# A nanobody against a Corynebacterium DUF4352 protein

The nanobody covers a patch of strands and loops on a DUF4352 domain-containing protein from Corynebacterium. This surface mixes acidic side chains with tyrosines, prolines and aliphatic residues.

Target sequence: MKKLLPILAIPLALTACSNDAEPDNTPSTEAKASETTSAAPTESAEEEREIGEELQLGSNASDDVTFKVTDITLGEECKYGTHNYADQPYDLEGAQYLQITAEVDAKKVASDGGKDSVQLEDPEFSDEDGYTQPALPAVDCRDADDGHETWTTTINNGEKKRIYGAYEVPQGLKQITIDRYTFNLEGK

Starting nanobody: QVQLQESGGGLVQPGGSLRLSCAASGFTVSSYNMYWVRQAPEKGLEWVSTIHGKGGKTYYKDSVKGRFTVSRDNAKNTLYLQMNSLKPEDAAQYYCAAIDASSSPYKFYRGQGTQVTVSS

Predicted structure:
Amino acid sequence: MKKLLPILAIPLALTACSNDAEPDNTPSTEAKASETTSAAPTESAEEEREIGEELQLGSNASDDVTFKVTDITLGEECKYGTHNYADQPYDLEGAQYLQITAEVDAKKVASDGGKDSVQLEDPEFSDEDGYTQPALPAVDCRDADDGHETWTTTINNGEKKRIYGAYEVPQGLKQITIDRYTFNLEGK
Amino acid sequence: QVQLQESGGGLVQPGGSLRLSCAASGFTVSSYNMYWVRQAPEKGLEWVSTIHGKGGKTYYKDSVKGRFTVSRDNAKNTLYLQMNSLKPEDAAQYYCAAIDASSSPYKFYRGQGTQVTVSS
Repeated sequence: MKKLLPILAIPLALTACSNDAEPDNTPSTEAKASETTSAAPTESAEEEREIGEELQLGSNASDDVTFKVTDITLGEECKYGTHNYADQPYDLEGAQYLQITAEVDAKKVASDGGKDSVQLEDPEFSDEDGYTQPALPAVDCRDADDGHETWTTTINNGEKKRIYGAYEVPQGLKQITIDRYTFNLEGK
Repeated sequence: QVQLQESGGGLVQPGGSLRLSCAASGFTVSSYNMYWVRQAPEKGLEWVSTIHGKGGKTYYKDSVKGRFTVSRDNAKNTLYLQMNSLKPEDAAQYYCAAIDASSSPYKFYRGQGTQVTVSS
């Protein structure tokens, strides 16, 4: 008998357990009934993550897919140059480029959804009023020419890829969210 | 005041087509980069397409290239998204957007959206 984790019942979250209406048990369907209560919720928003940290991509515990942000820069110059096909000077007008590189290692993508690939989504940030906004691609920045693929490239089961993305974001932005993890932008 | 109002969504079968409109007021659509973004239930906003202000060059997320076309009618100050060969994964609330990076604080303008549903 070893309930070494009070958390399990914990309340935390627990539970919800009672007359709650109940979803009940239906989850009993999740064969994991043995389980604890579940799944303690993952708190994501408060802890900032670091460049170089290996993180799980997505929330499916059956996957073995990780990513590692290898660089984040803020500035007004595209790392791989600017496309010439716009034919006009592009004025950021107070925005800046957020440029990110990462490595993704999809050792095992569980096929419980019928797919065996993953991809990162575009980053997100909170605006000054607290609403979540997407970082929109900086389409004037050229694609990488050093083997990094596009940020949202498909990564198949068993593949490992380096990726690059460039985005237009406001000046003064202090945090960015990649997948579900928040990174500090100060000093970048 | 800047306002954006999307319309033209609806229910279609897979393989069908829809044309979304985004009527803009308070600014000239050809003076800014304009964007289409979409949001499926319980997911974040996803970029779909950009049209540059001057010059009118267009850009698309890979999964929609060849099926979607962004355009504008400057006389009506309206942005369009022609969506062909629709797939279930295209079902989402669609928004047009603009960023006014010249203001302090920055403004991200987006309408209320229009729903696209794809089902057989």

All structures and binding effects described here come from prediction, not measurement. Residues are numbered sequentially along each chain, not by an antibody scheme. Each step makes one mutation in the parent sequence, the best design so far, and is compared with it.

## The CDRs and the target's loops

Problem: Binder A101, in CDR3, rests against target E93 and A95. Will A101Y let the binder engage the target more strongly?

Solution: No, less strongly, by prediction, and the parent sequence stands. The variant has no reliable pose, but a tyrosine ring may be too large here.

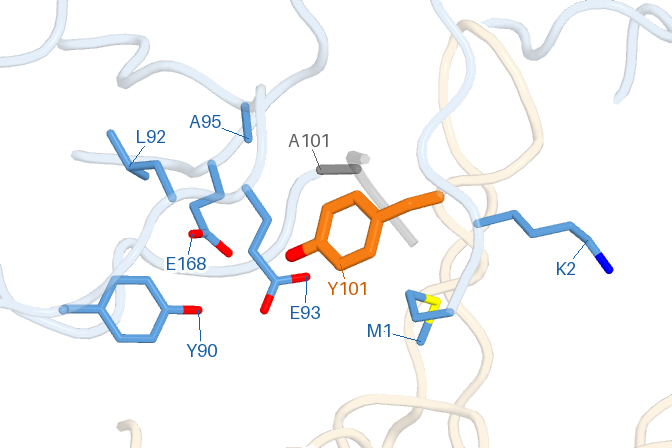
A101Y, with the old side chain gray, the new one orange, and target residues including Y90, E93 and A95 blue. In every panel, a dashed line is a polar contact in that particular model; the text follows the consensus of the predictions, so the two can differ.

Problem: Binder N33, in CDR1, hydrogen-bonds to target Y90. How does N33S change binding?

Solution: It erodes predicted binding, so N33 stays. Serine's contacts are uncertain; it can form hydrogen bonds, but may be too short to reach Y90.

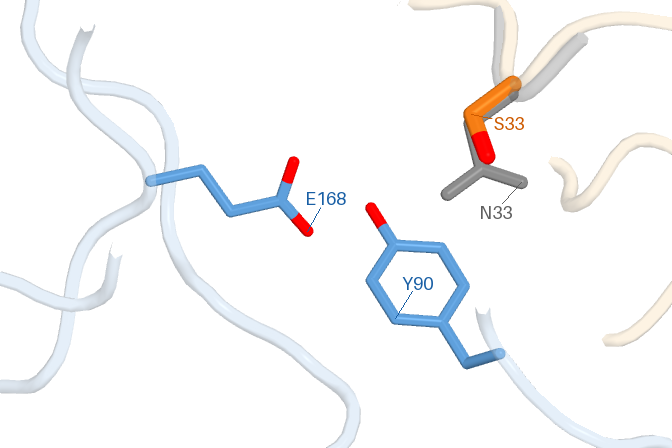
N33S laid onto the parent's pose, near target Y90 and E168.

Problem: Binder K54, in CDR2, only grazes target Q88. Does K54T improve binding?

Solution: No, modelled binding gets worse, and lysine remains. No dependable pose emerges, and so faint a contact does not explain the loss. Lysine's positive charge may help at a distance on this acidic target.

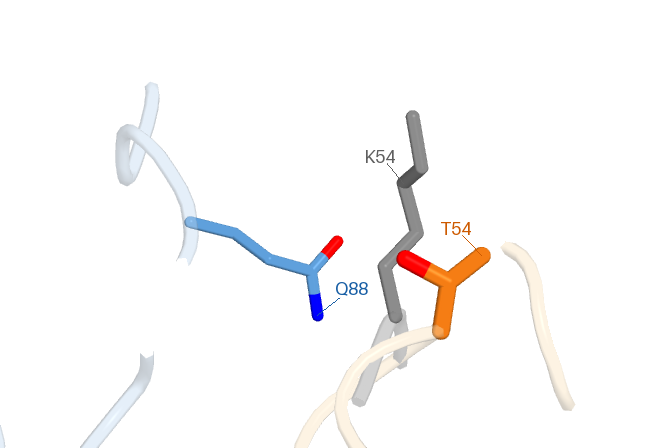
K54T overlaid on the parent's pose, beside target Q88.

Problem: Binder T50, in CDR2, lightly brushes target V139. Is T50W something I'd regret ordering?

Solution: Probably; binding is predicted to worsen, so T50 is kept. The model cannot place this variant with confidence. Tryptophan may need much more room than threonine leaves.

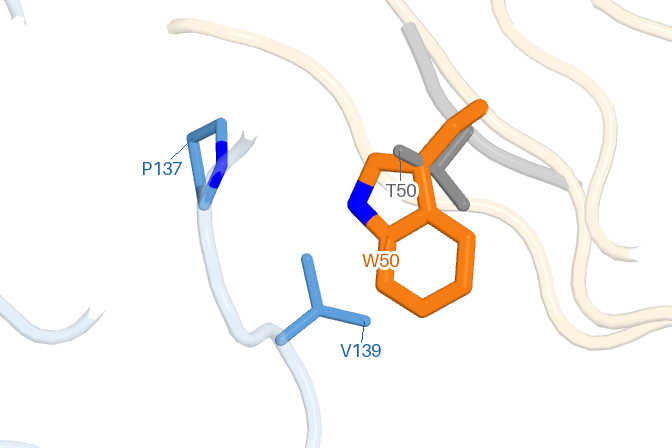
T50W laid onto the parent's pose, with target P137 and V139.

Problem: N33F replaces the binder's hydrogen-bond partner for target Y90 with an aromatic ring. Is that positive, negative or null for affinity?

Solution: Negative, the prediction says, and the mutation is dropped. No trustworthy pose shows the rings stacking, and phenylalanine's side chain cannot hydrogen-bond, which may account for the loss.

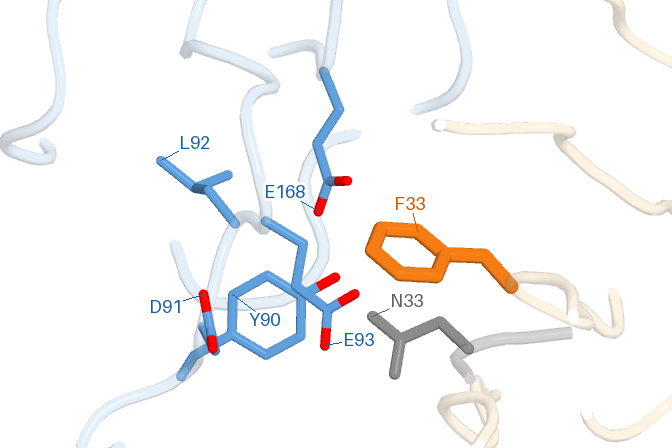
N33F with target Y90, D91, L92, E93 and E168.

Problem: A101E puts an acid where the binder's alanine meets target E93 and A95. Will the binder engage more strongly?

Solution: No, it is expected to engage less strongly, and A101 stays. The new contacts are unresolved. Repulsion from E93 could contribute, though added bulk would also account for the tyrosine result.

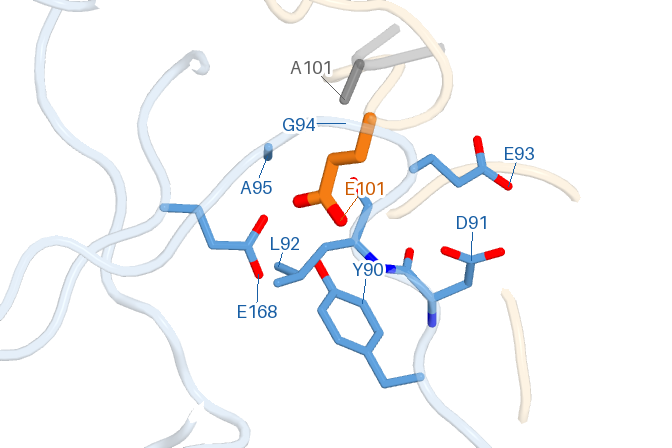
A101E overlaid on the parent's pose, near target E93, G94, A95 and E168.

Problem: A101T sets a small, branched binder residue in alanine's place against target E93 and A95. What does it do to binding?

Solution: It erodes computed binding and is set aside. The pose is uncertain, but a loss with even this modest enlargement suggests a tight fit.

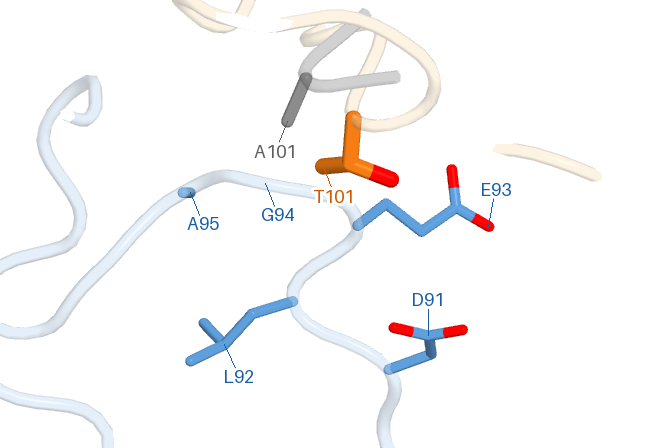
A101T laid onto the parent's pose, beside target D91 through A95.

## Around target L136, Q88 and Y90

Problem: Binder Y35, in CDR1, lies against target L136. Does Y35D improve binding?

Solution: No, it makes predicted binding worse, so Y35 remains. There is no reliable pose to inspect, but a short, charged aspartate is probably a poor substitute for a ring covering leucine.

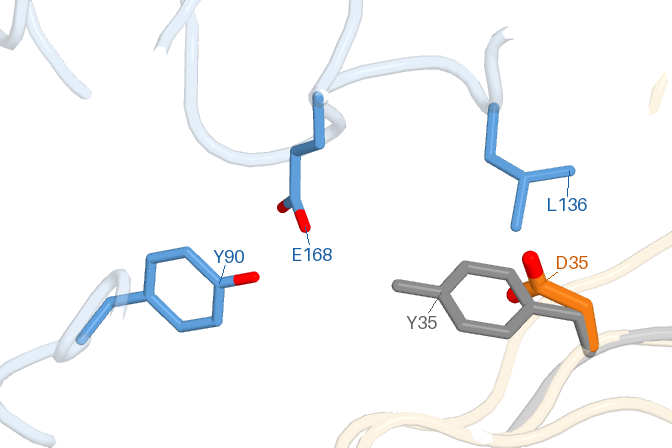
Y35D overlaid on the parent's pose, with target Y90, L136 and E168.

Problem: K54N puts a neutral amide where the binder's lysine just reaches target Q88. Would I regret ordering it?

Solution: Probably; modelled binding weakens, and K54 stays. With no settled pose, contacts offer no explanation. Asparagine and threonine both remove a positive charge, which fits an electrostatic role for lysine.

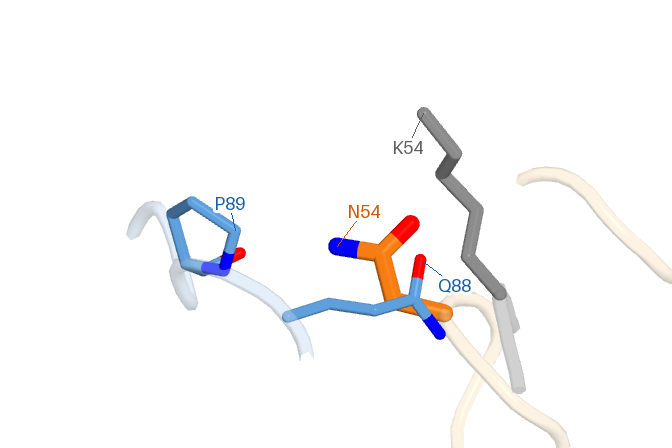
K54N laid onto the parent's pose, near target Q88 and P89.

Problem: N33L swaps the binder amide bonded to target Y90 for a nonpolar group of similar size. Does it rate as positive, negative or null?

Solution: Most likely negative for predicted affinity, leaving the parent sequence unchanged. Leucine's placement is unclear, but the result suggests that filling the space cannot replace the polar contact.

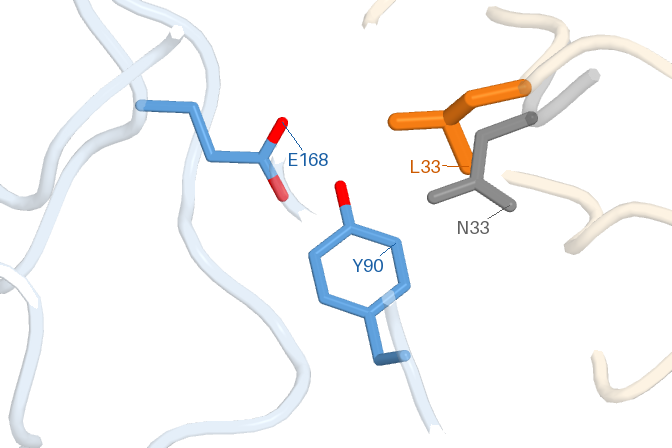
N33L overlaid on the parent's pose, beside target Y90 and E168.

Problem: N33H offers a polar ring where the binder's asparagine hydrogen-bonds to target Y90. Will the binder hold on more strongly?

Solution: No, less strongly in the prediction, so asparagine is retained. The model finds no convincing pose. Histidine can hydrogen-bond, as serine can, so the amide's particular reach and geometry probably matter.

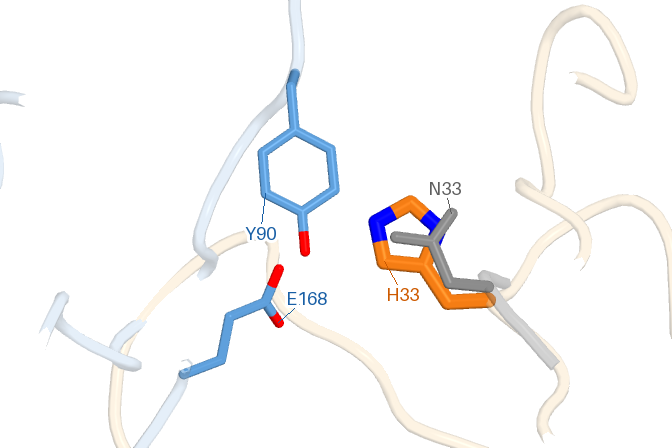
N33H laid onto the parent's pose, with target Y90 and E168.

Problem: Y35W enlarges the binder ring that covers target L136. How does binding change?

Solution: It is predicted to erode, and tyrosine stays. Tryptophan's contacts cannot be assigned reliably. Together with the aspartate result, this suggests that the site suits a ring of tyrosine's size, and perhaps its hydroxyl.

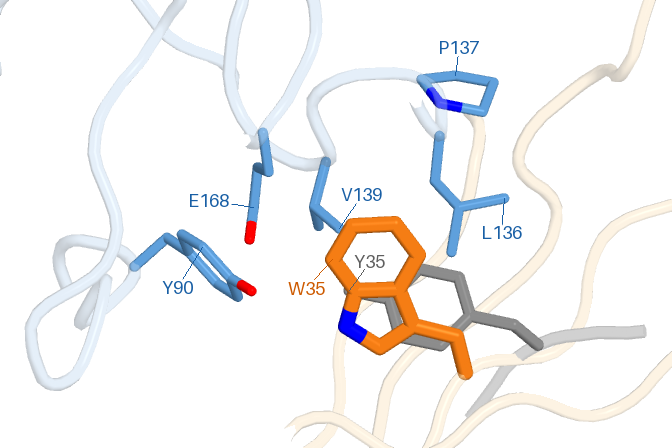
Y35W among target Y90, L136, P137, V139 and E168.

## Around target Y85, E93 and D140

Problem: Binder Y59, in CDR2, sits against target Y85 and V139. Does Y59F improve binding?

Solution: Yes, predicted binding improves, and Y59F joins the parent sequence. F59 still touches Y85 and V139, while the pose shifts and binder framework residue W47 gains contact with target L136. Losing the hydroxyl may let the ring settle more comfortably, though its unchanged partners do not explain the gain themselves.

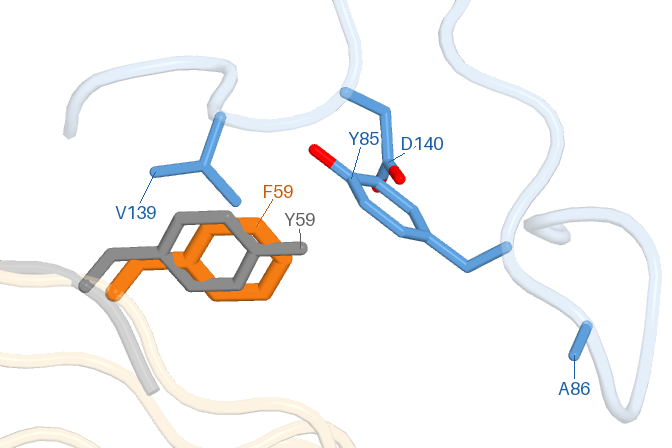
Y59F with target Y85, A86, V139 and D140.

Problem: In the parent sequence carrying F59, binder A101 touches target E93. Is A101R a mutation I'd regret ordering?

Solution: Probably; computed binding is far worse, and alanine is kept. No credible pose supports a salt bridge to E93. Aromatic, acidic, small polar and basic replacements all lose here, pointing to size as the likely constraint.

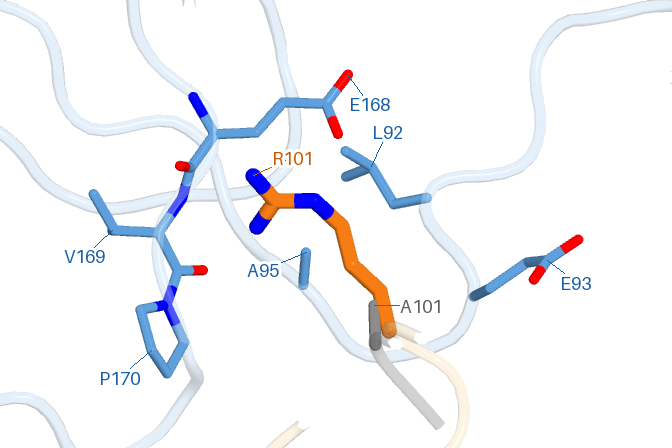
A101R overlaid on the parent's pose, near target L92, E93, A95 and E168.

Problem: Binder H52, in CDR2, hydrogen-bonds to target D140 in the starting design but leans on target Y90 in the current parent sequence. Is H52R positive, negative or null for affinity?

Solution: Positive, by a large predicted margin, and H52R is carried forward. R52 keeps the Y90 contact and forms a salt bridge with D140. Elsewhere, binder S102 gains a backbone hydrogen bond to target E93, and binder R110 hydrogen-bonds to target Q133 and the backbone of T132. Binder W47 loses contact with target V139. Arginine's length and charge probably let it serve both Y90 and D140, and the more distant bonds may add to the gain.

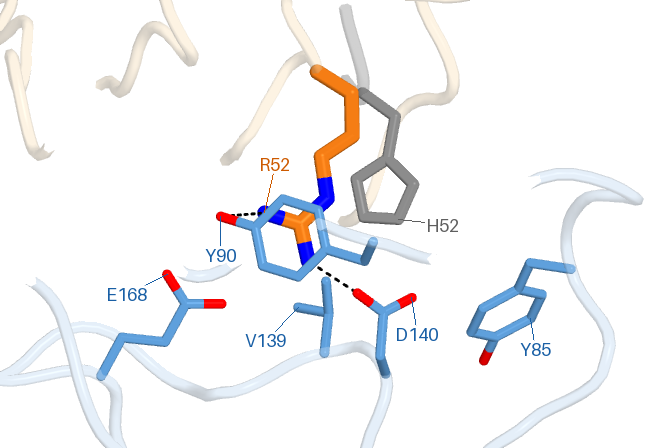
H52R with target Y85, Y90, V139, D140 and E168.

## The whole interface

The best design carries Y59F and H52R. It is predicted to bind far better than the start, with a confidently modelled interface.

Final sequence: QVQLQESGGGLVQPGGSLRLSCAASGFTVSSYNMYWVRQAPEKGLEWVSTIRGKGGKTFYKDSVKGRFTVSRDNAKNTLYLQMNSLKPEDAAQYYCAAIDASSSPYKFYRGQGTQVTVSS

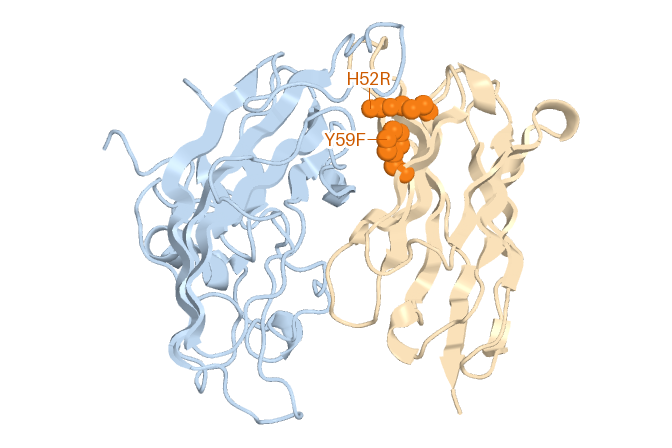
The final complex, with the target pale blue, the binder pale orange, and the side chains changed by H52R and Y59F as orange spheres.

The predictions favor broad nonpolar coverage of the target from P134 to V139. Binder Y35, W47, I99 and F108 gather around target L136, while binder L45 and F108 meet target P134. Binder F59 covers target Y85 and V139, where phenylalanine is preferred to tyrosine, and binder Y106 covers target A95, V169 and P170. Of these binder positions, only 35 and 59 are varied, so the others' roles rest on modelled contacts alone.

Around that core, the predictions favor a long, positive arginine at binder position 52 for target D140, an asparagine at 33 for target Y90, and a small alanine at 101, whose backbone hydrogen-bonds to that of target G94. They also favor keeping binder K54, possibly for its charge. The binder changes they advise against are enlarging A101, replacing the amide of N33, putting tryptophan at 35 or 50, and trading the ring of Y35 for an acid.